Scientist: The target is the hydrogenase isoenzymes formation protein HypC, from the Terrabacteria group: MCIAVPMQILSVDGTMATIGVEGLEQRASLALVPDAGVGDWVLVHAGYAINILAADDAQETLSLLAELGEWGAQDDPDADVG
The starting design is a 64-residue minibinder: SLMRLAKMLAARASLMGIFANTREQLKNTEDEDLKELRRSLIRVFDYHARMYMKVKKEYEREAQ

Folding the sequences together gives this model.
Amino acid sequence: MCIAVPMQILSVDGTMATIGVEGLEQRASLALVPDAGVGDWVLVHAGYAINILAADDAQETLSLLAELGEWGAQDDPDADVG
Amino acid sequence: SLMRLAKMLAARASLMGIFANTREQLKNTEDEDLKELRRSLIRVFDYHARMYMKVKKEYEREAQ
């Protein structure tokens, strides 16, 4: 499942960035958010940063993603079909 | 509780707004990699929309 994940920019090299969260690191394109810099939080999907997030917004998004597994698994056994 | 359900709806709606804005930003792109990104954003939006509707149904039942 392809879910957008907030990550913090650790370094920038041209239009590419090294981004990280909670011990995970990866590379992402900043082509869609050229104003992003080191220290910014970005929402990342499919190898692209798609939005710059305030730190509070990044935390809220991470909290939602944590709840997705718990909520989906317990609420309705048939939910994964439809 | 209604408060927890409302918080989940708000957070999910915020994510869906970002996906929709990015999809609109990319609507006329000719870049094949960005077209693929746009298609992927449609799929992730659909996932969150389905989850949003499940929580909304529960919220409405509890508020009745």
Where do they meet?

Colleague: The binder's first helix lies against target Leu43, Ile50 and Asn51 in the strands, Thr61 and Leu64 in a helix, and Ala4 in a loop. Its second helix meets target Ile3, His45 and Tyr48. All structures and binding effects here are computed, not measured.

Scientist: Is binding worse or better with A11V?

Colleague: Better, by prediction, so it becomes the running best. In the binder's first helix, Ala11 touches only target Leu64, while valine also reaches Glu60 and Thr61. Its extra methyl groups may fill space against the target helix.

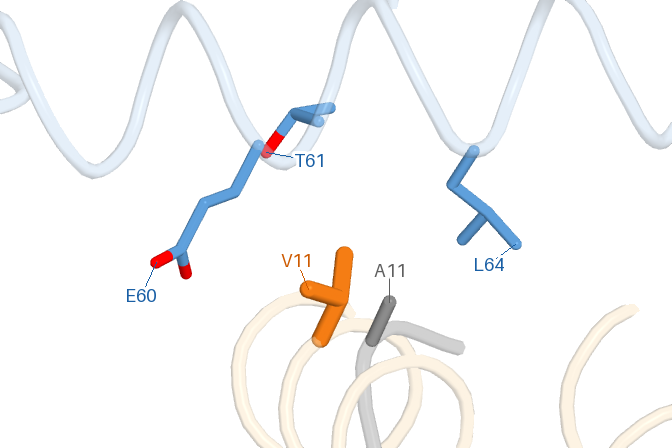
A11V beside target Glu60, Thr61 and Leu64, with the old side chain gray, the new one orange and target residues blue. In every panel, a dashed line is a polar contact in that particular model; the text follows the consensus of the predictions, so the two can differ.

Scientist: Should V11Q be avoided?

Colleague: Yes, predicted binding drops. Glutamine keeps only target Leu64, and binder Met8 and Arg12 both lose that residue. The longer polar chain may disturb its neighbors' packing.

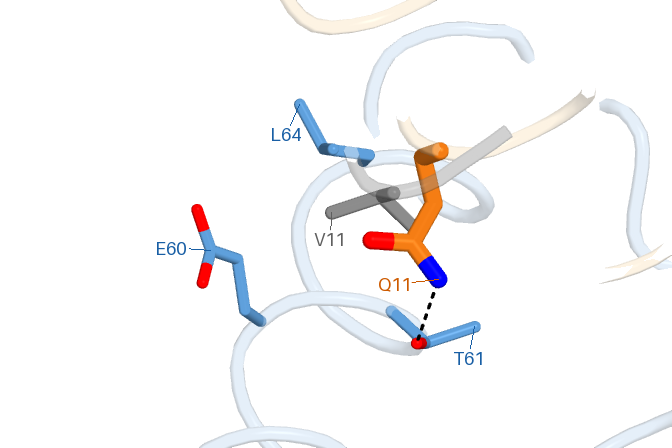
V11Q beside target Glu60, Thr61 and Leu64.

Scientist: What happens if L15I is introduced?

Colleague: Binding is expected to decrease. Leu15, in the binder's first helix, rests on target Leu43 and Thr61, whereas isoleucine makes no lasting contact. Binder Val11 and Arg12 lose contacts too. Branching nearer the backbone probably gives a poorer fit.

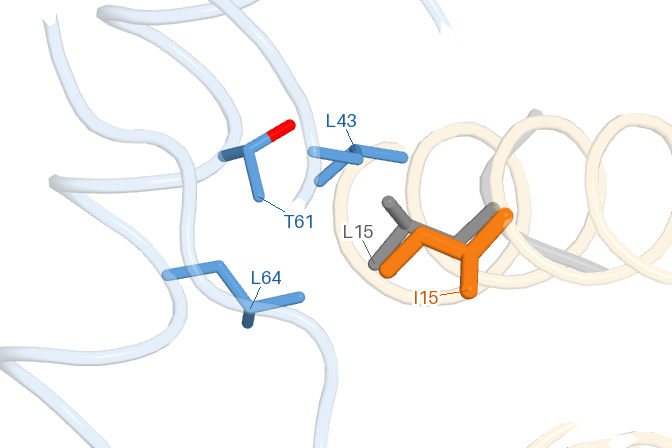
L15I near target Leu43, Thr61 and Leu64.

Scientist: Is it correct that L34P outperforms the running best?

Colleague: No, it is predicted to do far worse. Leu34, in the binder's second helix, lies against target Tyr48. The variant cannot be placed reliably on the target, so its contacts are unknown. Proline lacks a backbone amide hydrogen and may disrupt the helix.

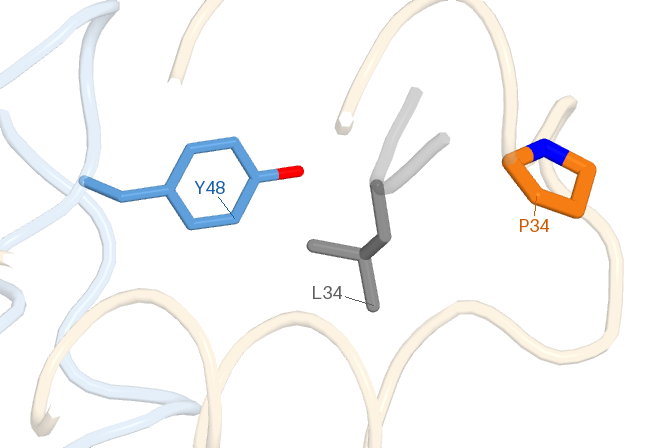
L34P overlaid on the earlier design's pose, beside target Tyr48.

Scientist: Does L37F make binding worse or better?

Colleague: Worse, as modelled. Leu37, in the binder's second helix, touches target His45 and Tyr48, and phenylalanine adds Leu32, Ala46 and Ile50. However, binder Met8 and Val55 lose target Trp71, and binder Arg12 loses target Leu64. The ring may shift how the whole binder sits.

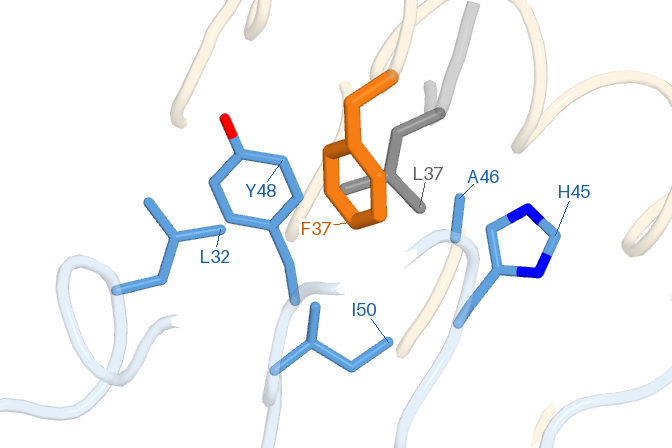
L37F among target Leu32, His45, Ala46, Tyr48 and Ile50.

Scientist: Should the pair R12F and Q25K be avoided?

Colleague: No, it boosts predicted binding, and both first-helix edits carry forward. Binder Arg12 touches target Leu64, while phenylalanine covers Leu64 and Leu68, a nonpolar patch that plausibly suits it. Binder Gln25 grazes target Leu32, and lysine holds no stable contact. Binder Val44 also gains target Ile3. The trial cannot credit either edit alone.

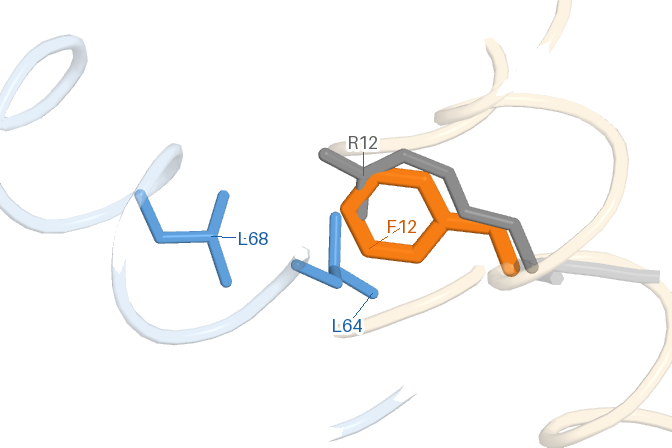
R12F beside target Leu64 and Leu68.

Scientist: Suppose L34G goes in. What happens to binding?

Colleague: Predicted binding stays about the same, and the edit isn't kept. Glycine gives up leucine's contact with target Tyr48, so that contact looks dispensable. This suggests proline's trouble lies in the backbone.

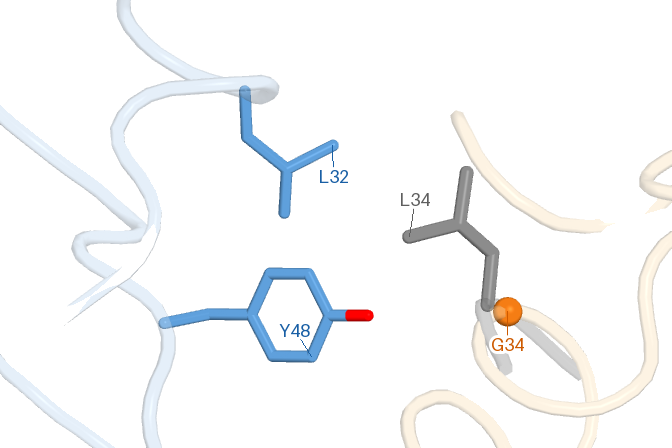
L34G near target Leu32 and Tyr48.

Scientist: Does L37S outperform the running best?

Colleague: No, its computed binding is far weaker. Serine keeps target Tyr48 but loses His45, and binder Val44 loses target Ile3. A small polar side chain probably cannot replace leucine's packing against the histidine ring.

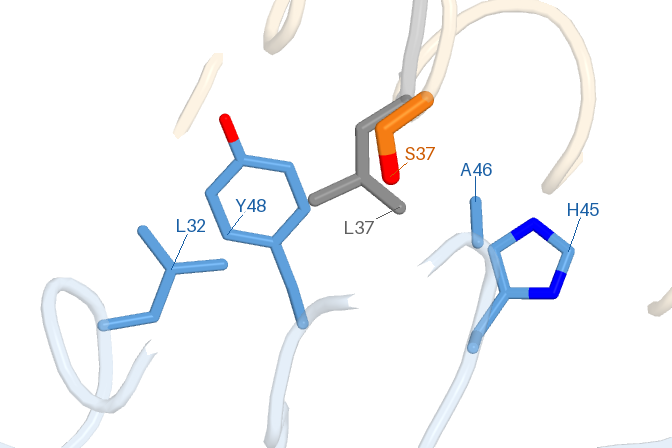
L37S near target Leu32, His45, Ala46 and Tyr48.

Scientist: And is binding worse or better with L37W?

Colleague: Worse, by prediction. Tryptophan reaches the same target residues as phenylalanine and hydrogen-bonds to the His45 backbone. But binder Leu15, Ile18 and Val44 lose target Thr61, Ile50 and Ile3, respectively. Leucine seems large enough to pack here without unsettling the rest.

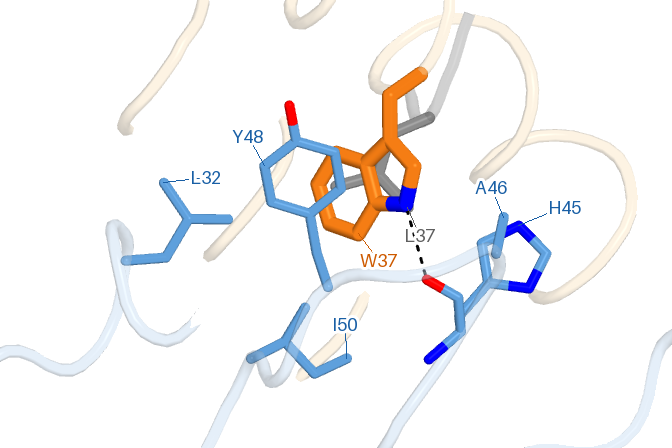
L37W among target Leu32, His45, Ala46, Tyr48 and Ile50.

Scientist: Is L5R an edit to avoid?

Colleague: Not necessarily; it is predicted to be neutral, and the running best stands. Early in the binder's first helix, leucine and arginine alike only brush target Trp71, so little seems to depend on the choice.

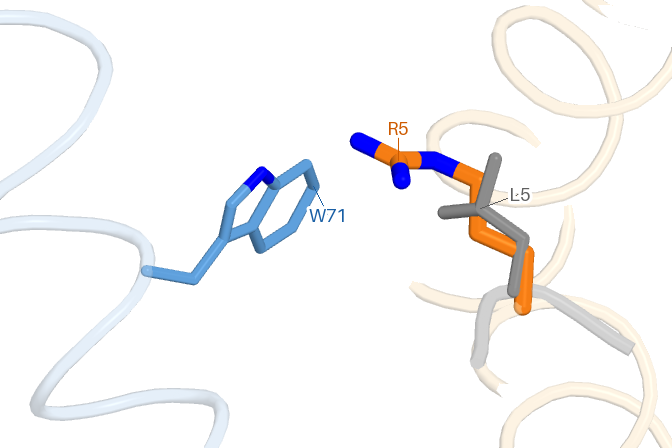
L5R near target Trp71.

Scientist: What does V11S do to binding?

Colleague: Modelled binding increases, making this the running best. Valine now touches target Glu60 and Leu64, while serine keeps only Leu64, and binder Met51 gains target Leu68. A compact side chain may let the helices settle, but the contacts don't fully explain the gain, since alanine is also small.

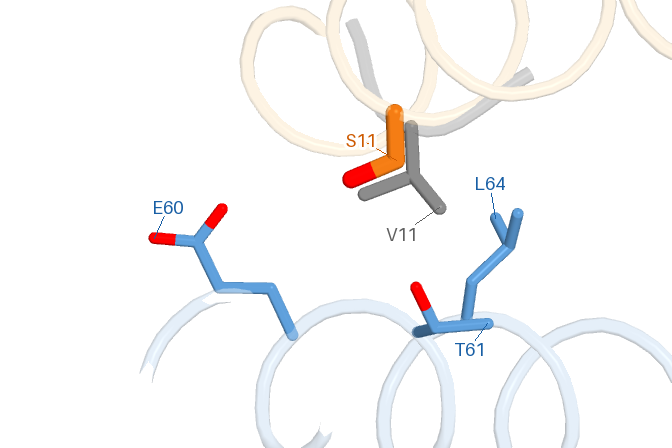
V11S beside target Glu60, Thr61 and Leu64.

Scientist: Is it fair to say that Y47R with H48F beats the running best?

Colleague: No, the pair is predicted to underperform. In the binder's second helix, Tyr47 rests on target Ile3, whereas arginine only skims Met1, Ile3 and Asp75. Binder His48 grazes target Cys2 and Ile3, and phenylalanine settles against Ile3, while binder Val44 loses Cys2. The new ring may not repay the lost packing, though either edit could be responsible.

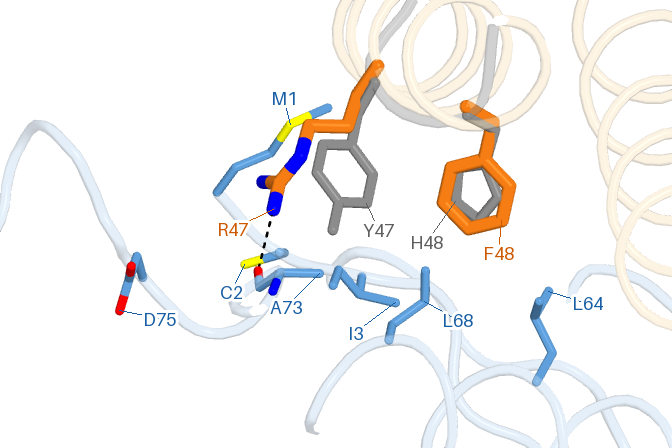
Y47R and H48F with nearby target residues including Met1, Cys2, Ile3 and Asp75.

Scientist: Is binding worse or better with I18A and L26A together?

Colleague: Far worse, as computed. In the binder's first helix, Ile18 spans target Leu43, Ile50 and Asn51, and alanine retains only Asn51. Shortening binder Leu26 removes a faint contact with target Leu32. Uncovering the nonpolar strand surface is a likely cost, despite a new hydrogen bond from binder Thr22 to the target's Ile50 backbone, but neither edit is isolated.

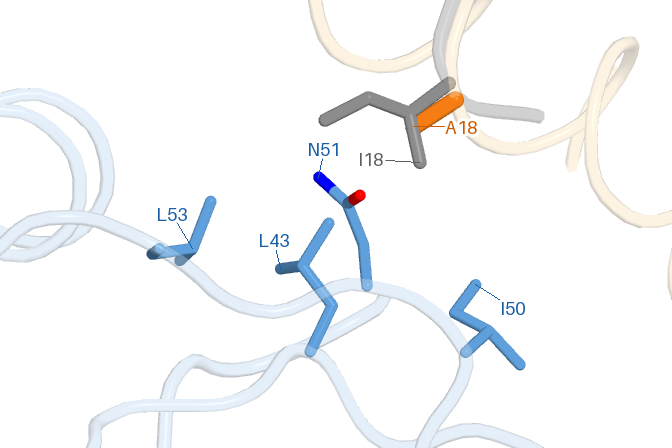
I18A beside target Leu43, Ile50, Asn51 and Leu53.

Scientist: Should V44F with H48F be avoided?

Colleague: Yes, expected binding falls. Val44, in the binder's second helix, touches target Cys2, Ile3 and His45, and phenylalanine trades Cys2 for Pro77. Binder Phe48 again turns a glancing contact with target Ile3 into packing. Two phenylalanines may crowd these loops, but H48F never appears alone, so its share is unknown.

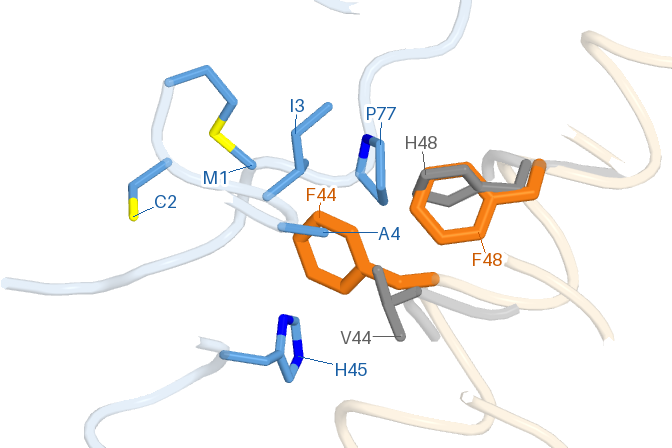
V44F and H48F near target Met1, Cys2, Ile3, Ala4, His45 and Pro77.

Scientist: What happens if L15W and Y47M go in together?

Colleague: Predicted binding decreases sharply. At binder position 15, tryptophan keeps target Thr61 but swaps Leu43 for Leu65. At 47, methionine gives up target Ile3 and hardly reaches Cys2. Binder Met8 and Ser11 also lose contacts with the target helix. Tryptophan may be too bulky, though losing the tyrosine could matter too.

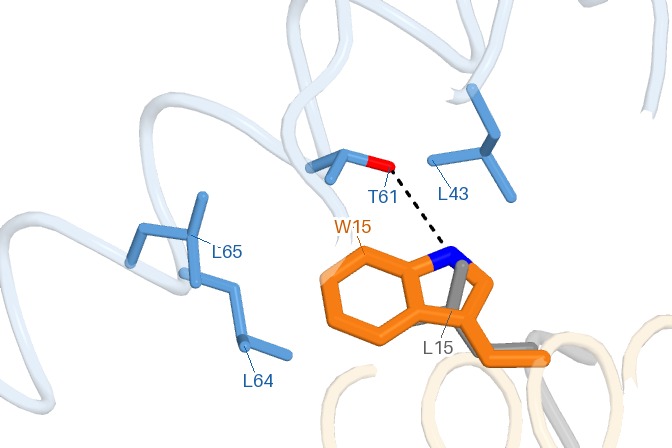
L15W near target Leu43, Thr61, Leu64 and Leu65.

Scientist: Is it correct that K25R outperforms the running best?

Colleague: No, predicted binding is on par, so lysine stays. In the running best, binder Lys25 just brushes target Leu32, and arginine hydrogen-bonds to that residue's backbone. The bond may merely replace one with water.

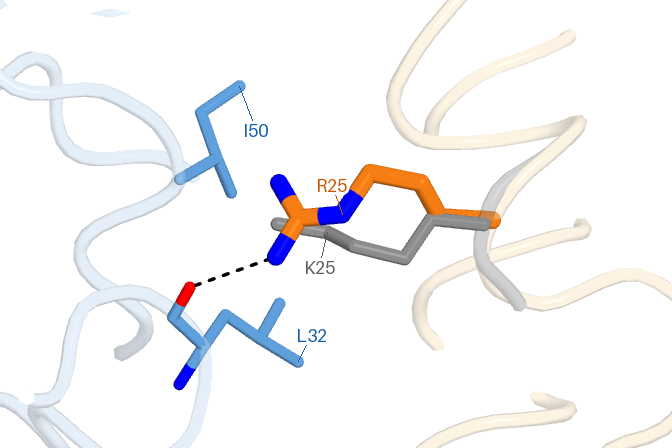
K25R near target Leu32 and Ile50.

Scientist: Does binding get worse or better with L26F?

Colleague: Worse, by prediction. Binder Leu26 scarcely meets target Leu32, while phenylalanine sits against it. No contact is lost, so the contacts don't explain the drop.

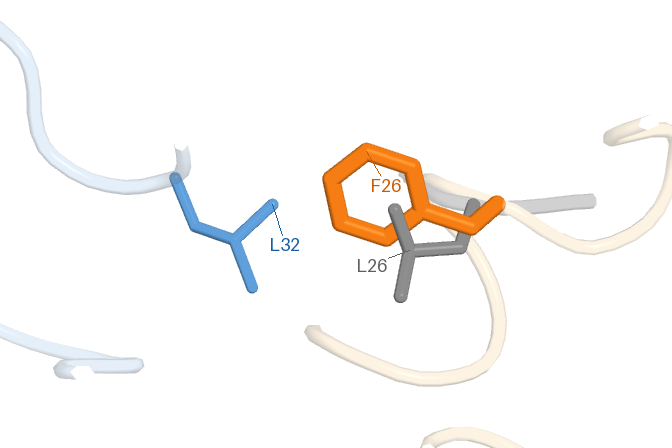
L26F beside target Leu32.

Scientist: Should R43E be avoided?

Colleague: Not necessarily; modelled binding is about unchanged, and the edit isn't carried forward. Arg43, in the binder's second helix, only grazes target Cys2, and glutamate has no consistent partner. The position is probably too peripheral for charge reversal to matter.

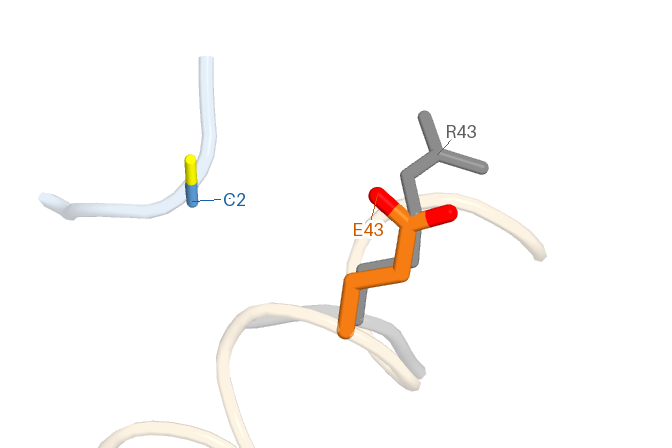
R43E near target Cys2.

Scientist: Which design is best overall?

Colleague: The one with A11S, R12F and Q25K relative to the start: SLMRLAKMLASFASLMGIFANTREKLKNTEDEDLKELRRSLIRVFDYHARMYMKVKKEYEREAQ
It is predicted to bind far better than the starting design, with a confidently modelled interface. That includes salt bridges from binder Arg4 to target Glu67 and from binder Lys54 to target Asp76.

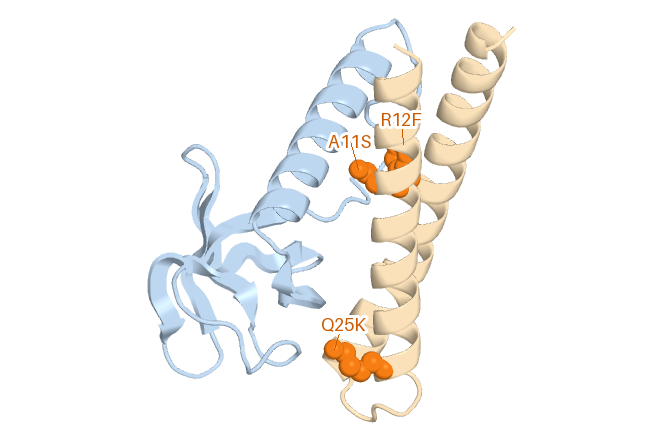
The final complex, with the target pale blue, the binder pale orange and the side chains changed by A11S, R12F and Q25K as orange spheres.

Scientist: So what does this target want from a binder?

Colleague: The predictions favor closely fitted, mostly nonpolar packing. On the binder's first helix, that means Leu15, Ile18 and Phe19 over target Leu43 and Ile50, and a compact serine at 11. Aromatic Phe12 covers target Leu64 and Leu68, though its benefit is seen only together with Lys25. On the second helix, they favor a medium-sized leucine at 37 against target His45, which binder Ser40, Leu41 and Val44 also contact, with binder Tyr47 on target Ile3.

Binder positions 5, 25 and 43 tolerate the charged residues tried, and 34 tolerates glycine. The predictions disfavor proline at 34, glutamine at 11, isoleucine at 15, phenylalanine at 26, and serine or large rings at 37. They also go against the paired edits that trim 18 and 26, enlarge 44 and 48, or replace Tyr47. Above all, they favor preserving the fit along both helices over adding contacts at one spot.